A binder at this site must meet nonpolar side chains, small hydroxyl groups and positive charges within one patch of helices, strands and loops. Covering a greasy surface can pay, but taking water from a polar group has a cost unless a new partner takes its place.

The target is an ArsR family transcriptional regulator from Thermodesulfobacteriota: MDNDHLQRAAFLAKSLSDGNRLRILLLISASKKSVSAIVEALDLSQPLVSHHLKELKRSLLVKVEREGPFIYYELADTRILDVLRTLGEVATDLLSTRRTF

The starting design is a 76-residue helical minibinder: MLSKRELAKRSFRAFKELVKAYIRRNARRGRAQRKKNRRIILLLFEFDMGMDDVDEESVAEYIVESIAYILRKLFQ

Structure prediction before any mutation:
């Protein structure tokens, strides 16, 4: 794994460091969604959802598709779901070593 | 000099104010009408933001489609 590969990984990891962005990624993984659909599903404010979608676009984790006046957001690459699953498994294992008092 | 995107944003802003004024002047009692009006207001802001995700060449078409959709919802 070369240095450019590590820099690209760090770029994406920074975008994954927010719980609401992860909730959005998981939500749109099942089907593409508009801003209003995401707002309704996650019970977040529209400005907050719009902010996170802008960050996800900048990180290349989502792409957009237009249908009439609606802009829909979808995963750019579904392999991110495998990354999140593995990350969650590692986090769970590491936190389980902290259970002892 | 204003870009096509900036002209479209200003035109849509004017349209948003007209729709808000119409809703206020024609406010009706009833939960269903208030819910419909709230949804229309949210769509106005969603479509305004959507102009940032549309090509400069397509932005005029986008604003026309947005206006048509809102008008259809208002008079449905």
């Amino acid at each position: 794994m070369d240095n450019d590969h590590l820099q690209r990984a760090a770029f994406l990891a920074k975008s994954l460091s927010d719980g609401n962005r992860l909730r959005i990624l998981l939500l749109i993984s099942a089907s593409k969604k508009s801003v209003s659909a995401i707002v309704e599903a996650l019970d977040l404010s529209q400005p907050l959802v719009s902010h996170h979608l802008k960050e996800l676009k900048r990180s290349l984790l989502v792409k957009v598709e237009r249908e009439g006046p609606f802009i829909y957001y979808e995963l750019a690459d579904t392999r991110i779901l495998d990354v999140l699953r593995t990350l969650g498994e590692v986090a769970t294992d590491l936190l389980s070593t902290r259970r002892t008092f | 000099m204003l870009s096509k995107r900036e002209l479209a944003k200003r035109s849509f802003r004017a349209f948003k104010e007209l729709v808000k004024a119409y809703i206020r002047r024609n406010a009706r009692r009833g939960r269903a009408q208030r819910k419909k009006n709230r949804r229309i207001i949210l769509l106005l802001f969603e479509f305004d933001m959507g102009m940032d995700d549309v090509d400069e060449e397509s932005v005029a078409e986008y604003i026309v489609e947005s206006i048509a959709y809102i008008l259809r919802k208002l008079f449905q």

All structures and changes in binding here come from computation, not experiment. Each candidate alters binder residues in the reference, the best design so far.

## Candidate 1

Phe47, in the binder's second helix, rests on target Pro69 and Phe70. Would methionine in its place be an upgrade for binding?

Result: No, a predicted downgrade. Methionine keeps Pro69 but loses Phe70, and neighboring contacts shift. A flat ring probably covers this pair better than a flexible chain.

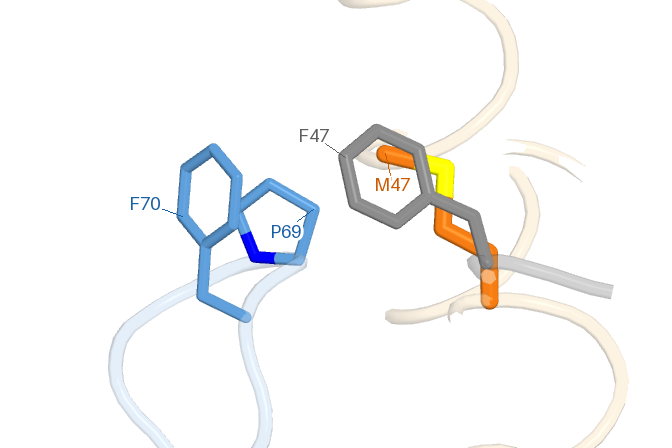
Methionine in place of Phe47 near target Pro69 and Phe70, with old side chains gray, new ones orange and target residues blue. Only one of the repeated predictions is pictured each time, with dashes for its possible hydrogen bonds; the text follows the consensus of the predictions, so the two can differ.

## Candidate 2

In the third helix, Ser58 grazes target Arg66, while Tyr62 lies against target Arg66 and Pro69 and hydrogen-bonds to the latter's backbone. Is glutamate in place of Ser58, with methionine in place of Tyr62, better, worse or the same?

Result: Better, by prediction, and this becomes the reference. Glu58 forms a salt bridge with Arg66. Met62 gives up the hydrogen bond but also reaches target Ile71, and binder Val54 now meets Arg66. Either replacement could be responsible.

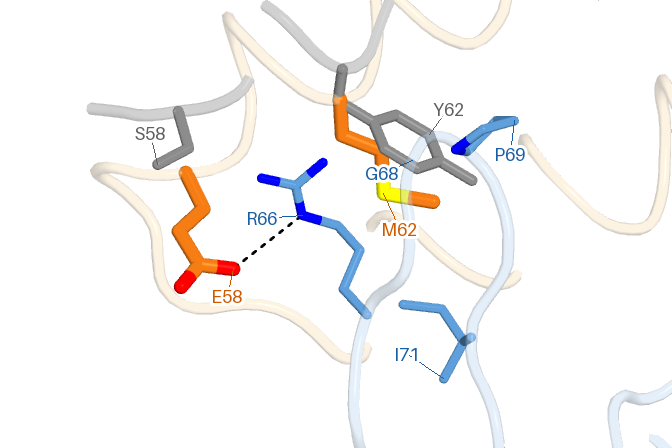
Glutamate and methionine in place of Ser58 and Tyr62, with target Arg66, Pro69 and Ile71.

## Candidate 3

Asp52, in the second helix, forms a salt bridge with target Lys54. How does glutamate in its place fare?

Result: About equally in the model. The longer acid makes the same bridge, and the reference stays.

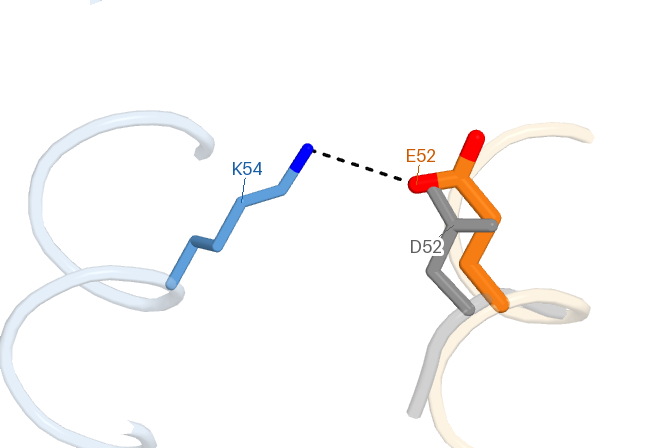
Glutamate in place of Asp52, with target Lys54.

## Candidate 4

Suppose we put tyrosine in place of Asp52, the partner of target Lys54, and valine in place of third-helix Glu65, which bridges to target Arg66 and touches Gly68. Is that an upgrade?

Result: No, a predicted wash. Both bridges go; Tyr52 skims target Lys57, and Val65 contacts target Gly68 and Pro69. New packing may offset lost charge pairing, but the two effects cannot be separated.

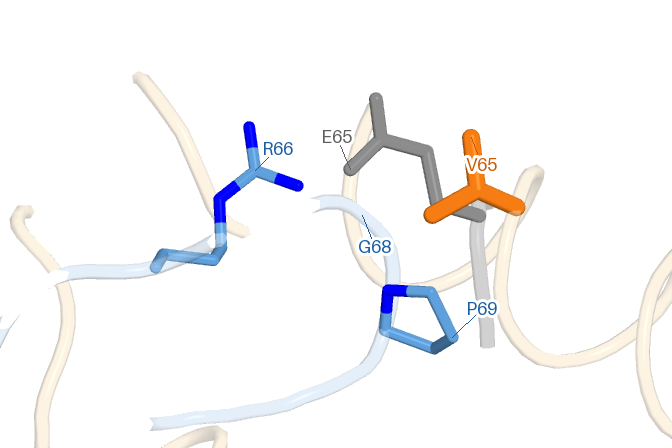
Valine in place of Glu65, with target Arg66, Gly68 and Pro69.

## Candidate 5

Is isoleucine alone in place of Glu65, again beside target Arg66 and Gly68, better, worse or the same?

Result: Worse, as modelled. Isoleucine trades the bridge for contact with target Pro69, just as valine did. The contacts do not explain the difference, which may lie in its extra bulk or in the earlier candidate's Tyr52.

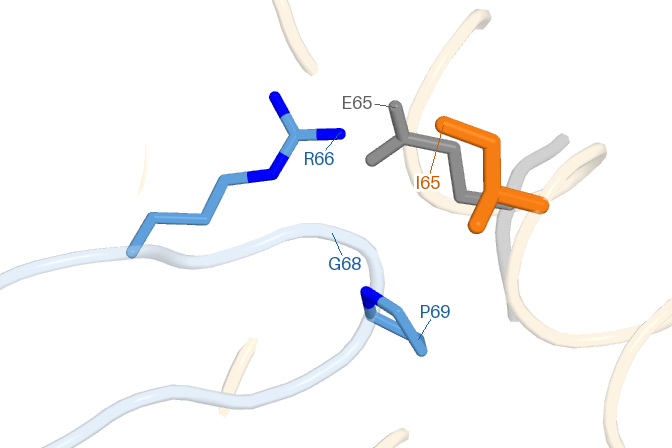
Isoleucine in place of Glu65, with target Arg66, Gly68 and Pro69.

## Candidate 6

Tyr69, in the binder's third helix, covers target Pro69 and Phe70. How does phenylalanine in its place fare?

Result: About equally, by prediction. Both contacts remain, suggesting that the hydroxyl adds little to the ring.

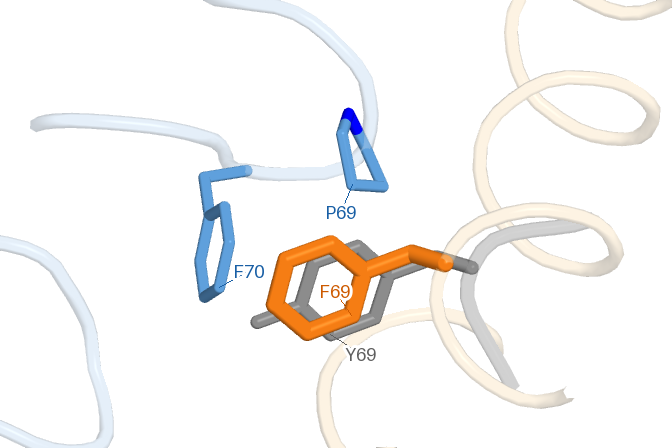
Phenylalanine in place of Tyr69, with target Pro69 and Phe70.

## Candidate 7

Ser66, in the binder's third helix, only brushes target Pro69. Would aspartate in its place be an upgrade?

Result: No, a large predicted downgrade, with no reliable bound arrangement. A charge beside this nonpolar loop may lose its water without finding a partner.

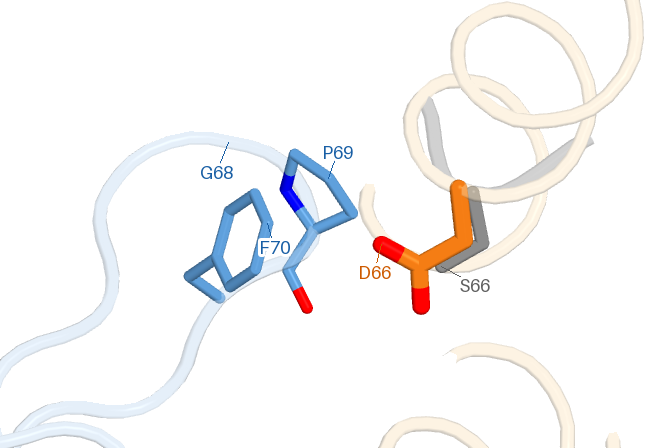
Aspartate in place of Ser66, overlaid on the earlier pose near target Gly68, Pro69 and Phe70.

## Candidate 8

Is lysine in place of Phe47, the ring against target Pro69 and Phe70, better, worse or the same?

Result: Far worse in the model, which cannot place the binder with confidence. Like methionine, lysine lacks the ring, and it probably also pushes a charge into a greasy contact.

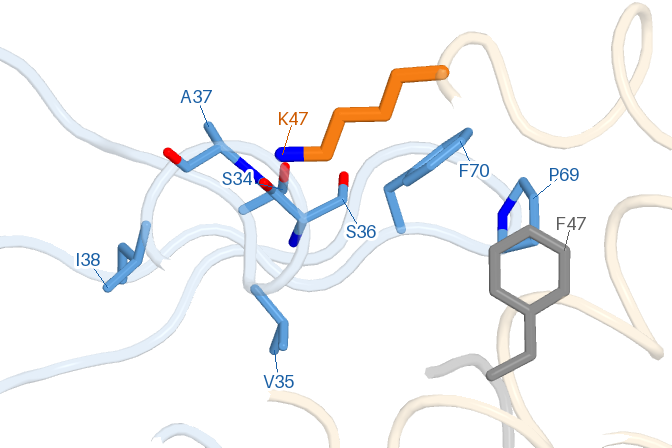
Lysine in place of Phe47, overlaid on the earlier pose near target Pro69 and Phe70.

## Candidate 9

Second-helix Glu46 touches target Val35 and hydrogen-bonds to the side chain and backbone of target Ser36. Met62 contacts target Arg66, Pro69 and Ile71. How does serine in place of Glu46, with isoleucine in place of Met62, fare?

Result: Far worse, by prediction, with no dependable pose. Serine may be too short for those hydrogen bonds, and branched isoleucine may fit poorly; neither is tested alone.

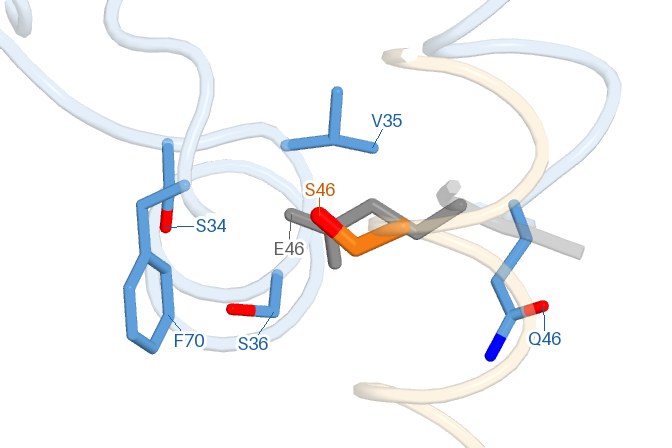
Serine in place of Glu46, with target Ser34, Val35 and Ser36.

## Candidate 10

Phe45, in the second helix, makes only glancing contact with target Gln46. Would tryptophan in its place be an upgrade?

Result: No, more of a wash in the model. The bigger ring engages Gln46 no further, so this position seems peripheral.

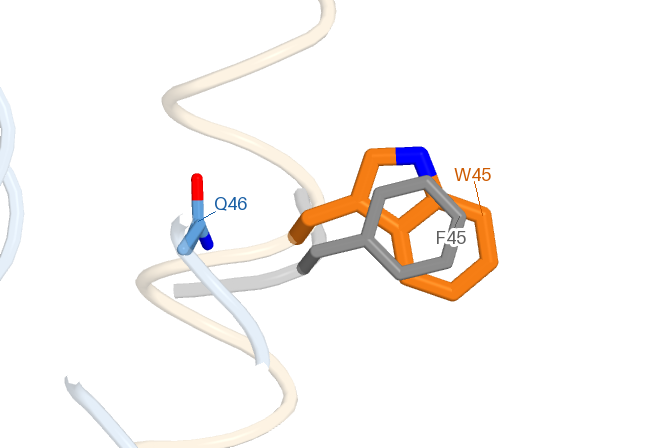
Tryptophan in place of Phe45, with target Gln46.

## Candidate 11

Glu46 hydrogen-bonds to target Ser36, and third-helix Glu61 bridges to target Arg66. Is lysine in place of Glu46, with arginine in place of Glu61, better, worse or the same?

Result: Far worse, as computed, and the binding pose becomes uncertain. Lysine cannot accept hydrogen bonds as glutamate does, and arginine could repel Arg66, but this pair cannot apportion the loss.

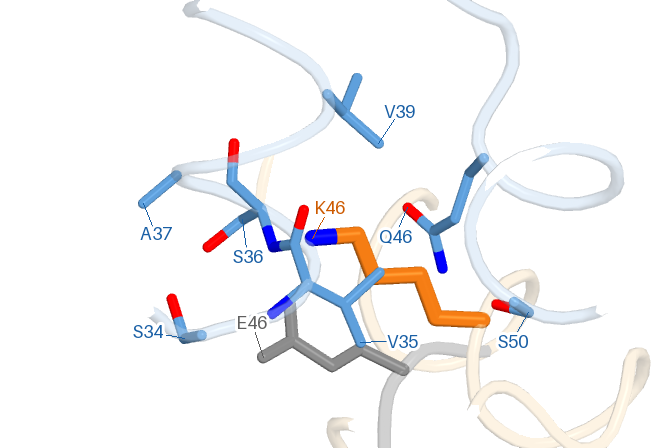
Lysine in place of Glu46, overlaid on the earlier pose near target Val35 and Ser36.

## Candidate 12

Second-helix Met49 leans on target Ser50. How does phenylalanine in its place fare, together with lysine in place of Glu46, the partner of target Ser36?

Result: Far worse again, by prediction, with no convincing complex. Phenylalanine may crowd Ser50, but every candidate lacking Glu46 has dropped sharply, which makes that loss the likelier cause.

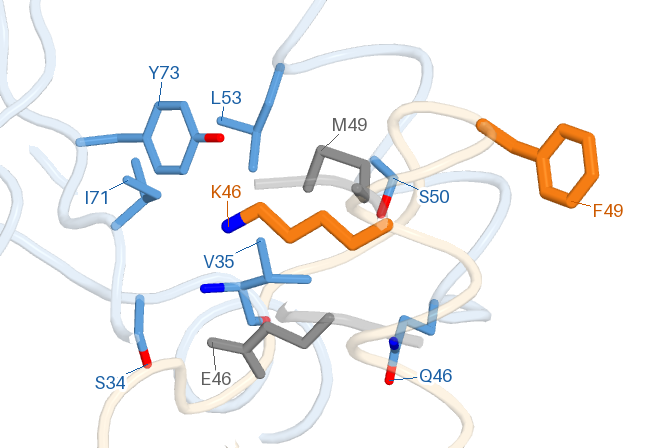
Lysine and phenylalanine in place of Glu46 and Met49, overlaid on the earlier pose near target Val35, Ser50 and Leu53.

## Candidate 13

Suppose we put glutamine in place of Glu61, which bridges to target Arg66. Is that an upgrade?

Result: No, a predicted wash. Glutamine hardly reaches Arg66, but binder Glu58 and Glu65 remain, perhaps making this bridge redundant.

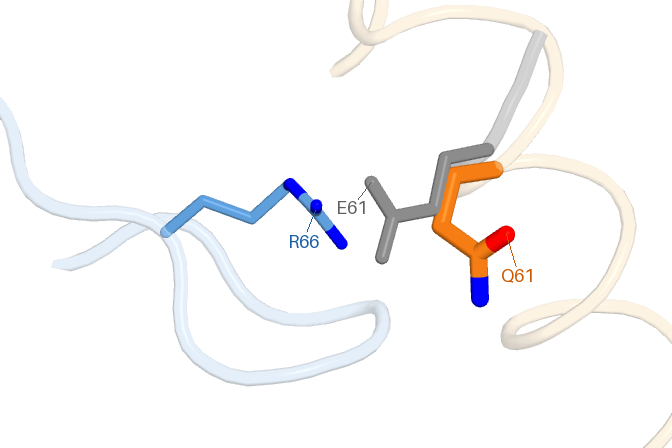
Glutamine in place of Glu61, with target Arg66.

## Candidate 14

Is glutamate in place of Met49, which lies against target Ser50, better, worse or the same?

Result: Better, as modelled, and it becomes the reference. Glu49 hydrogen-bonds to Ser50, and binder Glu46 gains a hydrogen bond to the backbone of target Val35. A carboxylate probably suits the serine hydroxyl better than a greasy chain does.

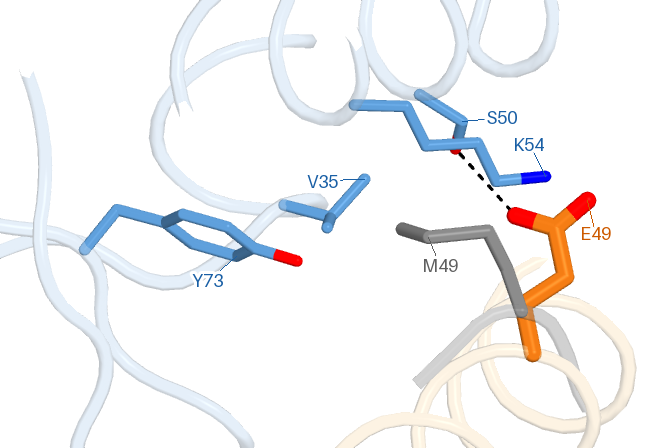
Glutamate in place of Met49, with target Val35, Ser50, Lys54 and Tyr73.

## Candidate 15

First-helix Lys4 has no lasting target contact, and second-helix Gly50 just grazes target Ile71. How does proline in place of Lys4, with asparagine in place of Gly50, fare?

Result: Worse, by prediction. Pro4 stays off the target, while Asn50 meets Ile71 and hydrogen-bonds to the backbone of target Pro69. These added contacts do not explain the decline.

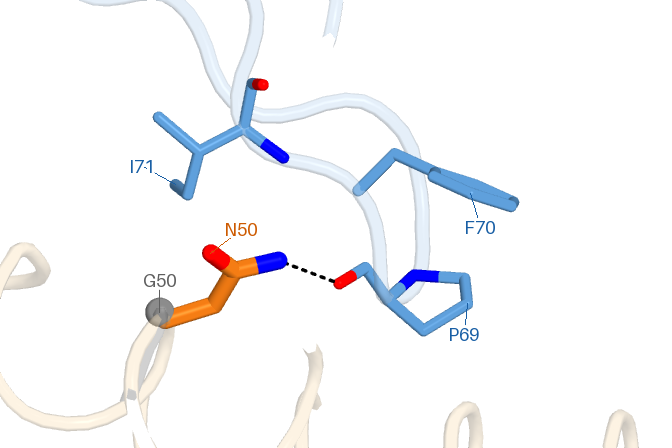
Asparagine in place of Gly50, with target Pro69, Phe70 and Ile71.

## Candidate 16

Would asparagine alone in place of Gly50, next to target Ile71, be an upgrade?

Result: No, a predicted downgrade. The same new contacts form, so asparagine is enough to cause a loss. Glycine may allow a close approach that the larger polar side chain hinders.

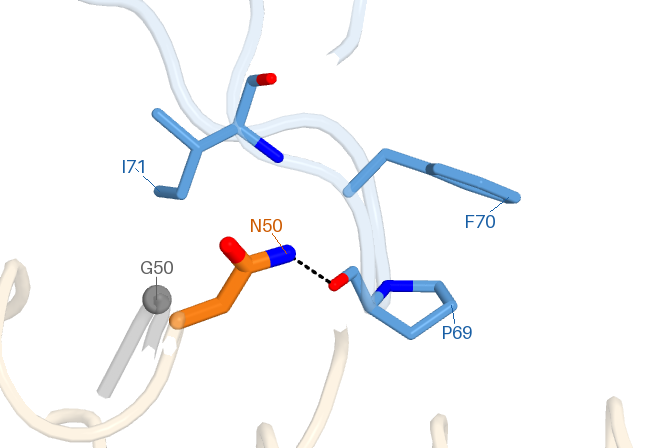
Asparagine alone in place of Gly50, with target Pro69, Phe70 and Ile71.

## Candidate 17

Second-helix Asp53 bridges to target Lys57, touches target Ile71 and hydrogen-bonds to target Tyr73. Is leucine in its place better, worse or the same?

Result: Better in the model, giving a new reference. Leucine loses both polar interactions and settles against Lys57 and Ile71. Covering isoleucine and lysine's hydrocarbon stem may be worth more than bonds that require stripping water from an acid.

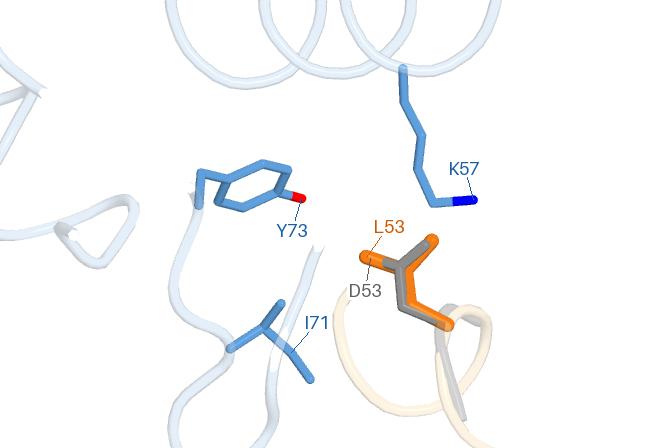
Leucine in place of Asp53, with target Lys57, Ile71 and Tyr73.

## Candidate 18

How does arginine alone fare in place of Glu61, a salt-bridge partner of target Arg66?

Result: About equally, by prediction, although two positive charges now sit close together. Nearby glutamates may soften the repulsion. The reference has since changed, but this points further to Lys46 as the problem in candidate 11.

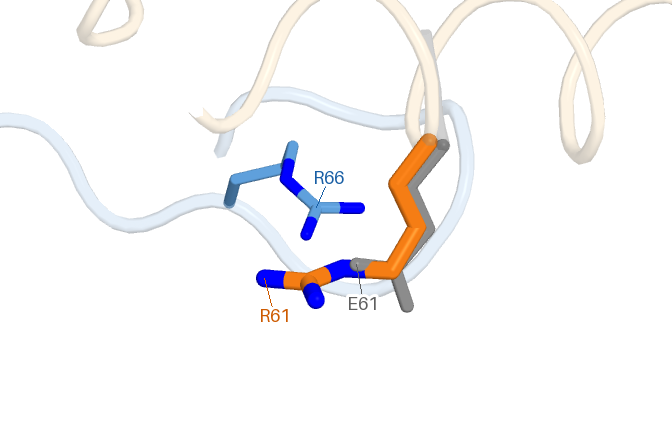
Arginine in place of Glu61, with target Arg66.

## Candidate 19

Suppose we put proline in place of Lys4, away from the target, and serine in place of Glu58, which bridges to target Arg66. Is that an upgrade?

Result: No, a predicted wash. Pro4 makes no steady contact, and Ser58 only skims Arg66. The bridge seems dispensable here, hinting that Met62 supplied the gain in candidate 2.

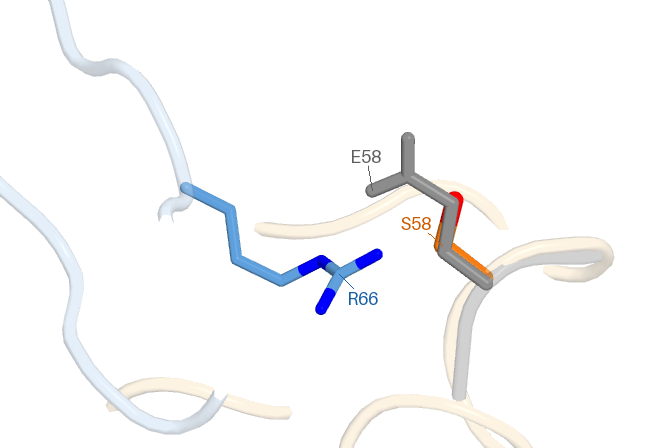
Serine in place of Glu58, with target Arg66.

## What the target wants

The best design overall is candidate 17, which carries Glu49, Leu53, Glu58 and Met62. It has a confidently modelled interface and is predicted to bind far better than the start.

Its sequence is: MLSKRELAKRSFRAFKELVKAYIRRNARRGRAQRKKNRRIILLLFEFDEGMDLVDEEEVAEMIVESIAYILRKLFQ

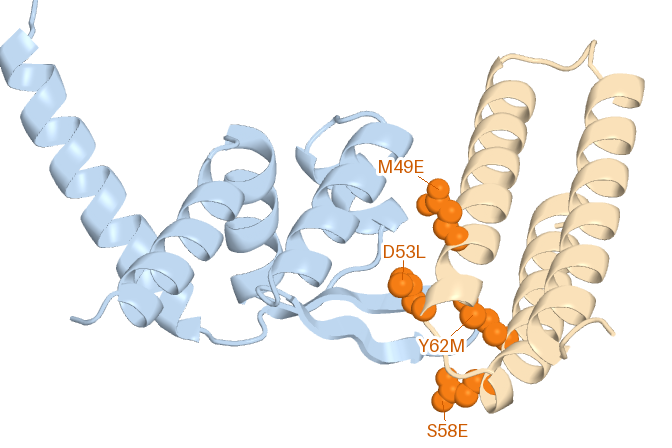
The final complex, with the target pale blue, the binder pale orange and side chains that differ from the start as orange spheres.

The predictions favor a nonpolar cover over target Pro69, Phe70 and Ile71. On the binder, that means phenylalanine at 47, an aromatic ring at 69, leucine at 53 and probably methionine at 62, with Leu43 also against target Phe70.

Beside that cover, they favor hydrogen-bond acceptors: binder Glu49 for target Ser50, and Glu46 for target Val35 and Ser36, although Glu46 is only ever replaced alongside another residue. Acids surround target Arg66, but the bridges from binder positions 58 and 61 each appear expendable, and positions 45 and 52 seem tolerant.

On the binder, the predictions argue against losing Glu46 or the ring at 47, and against lysine at 47, aspartate at 66, asparagine at 50 and isoleucine at 65.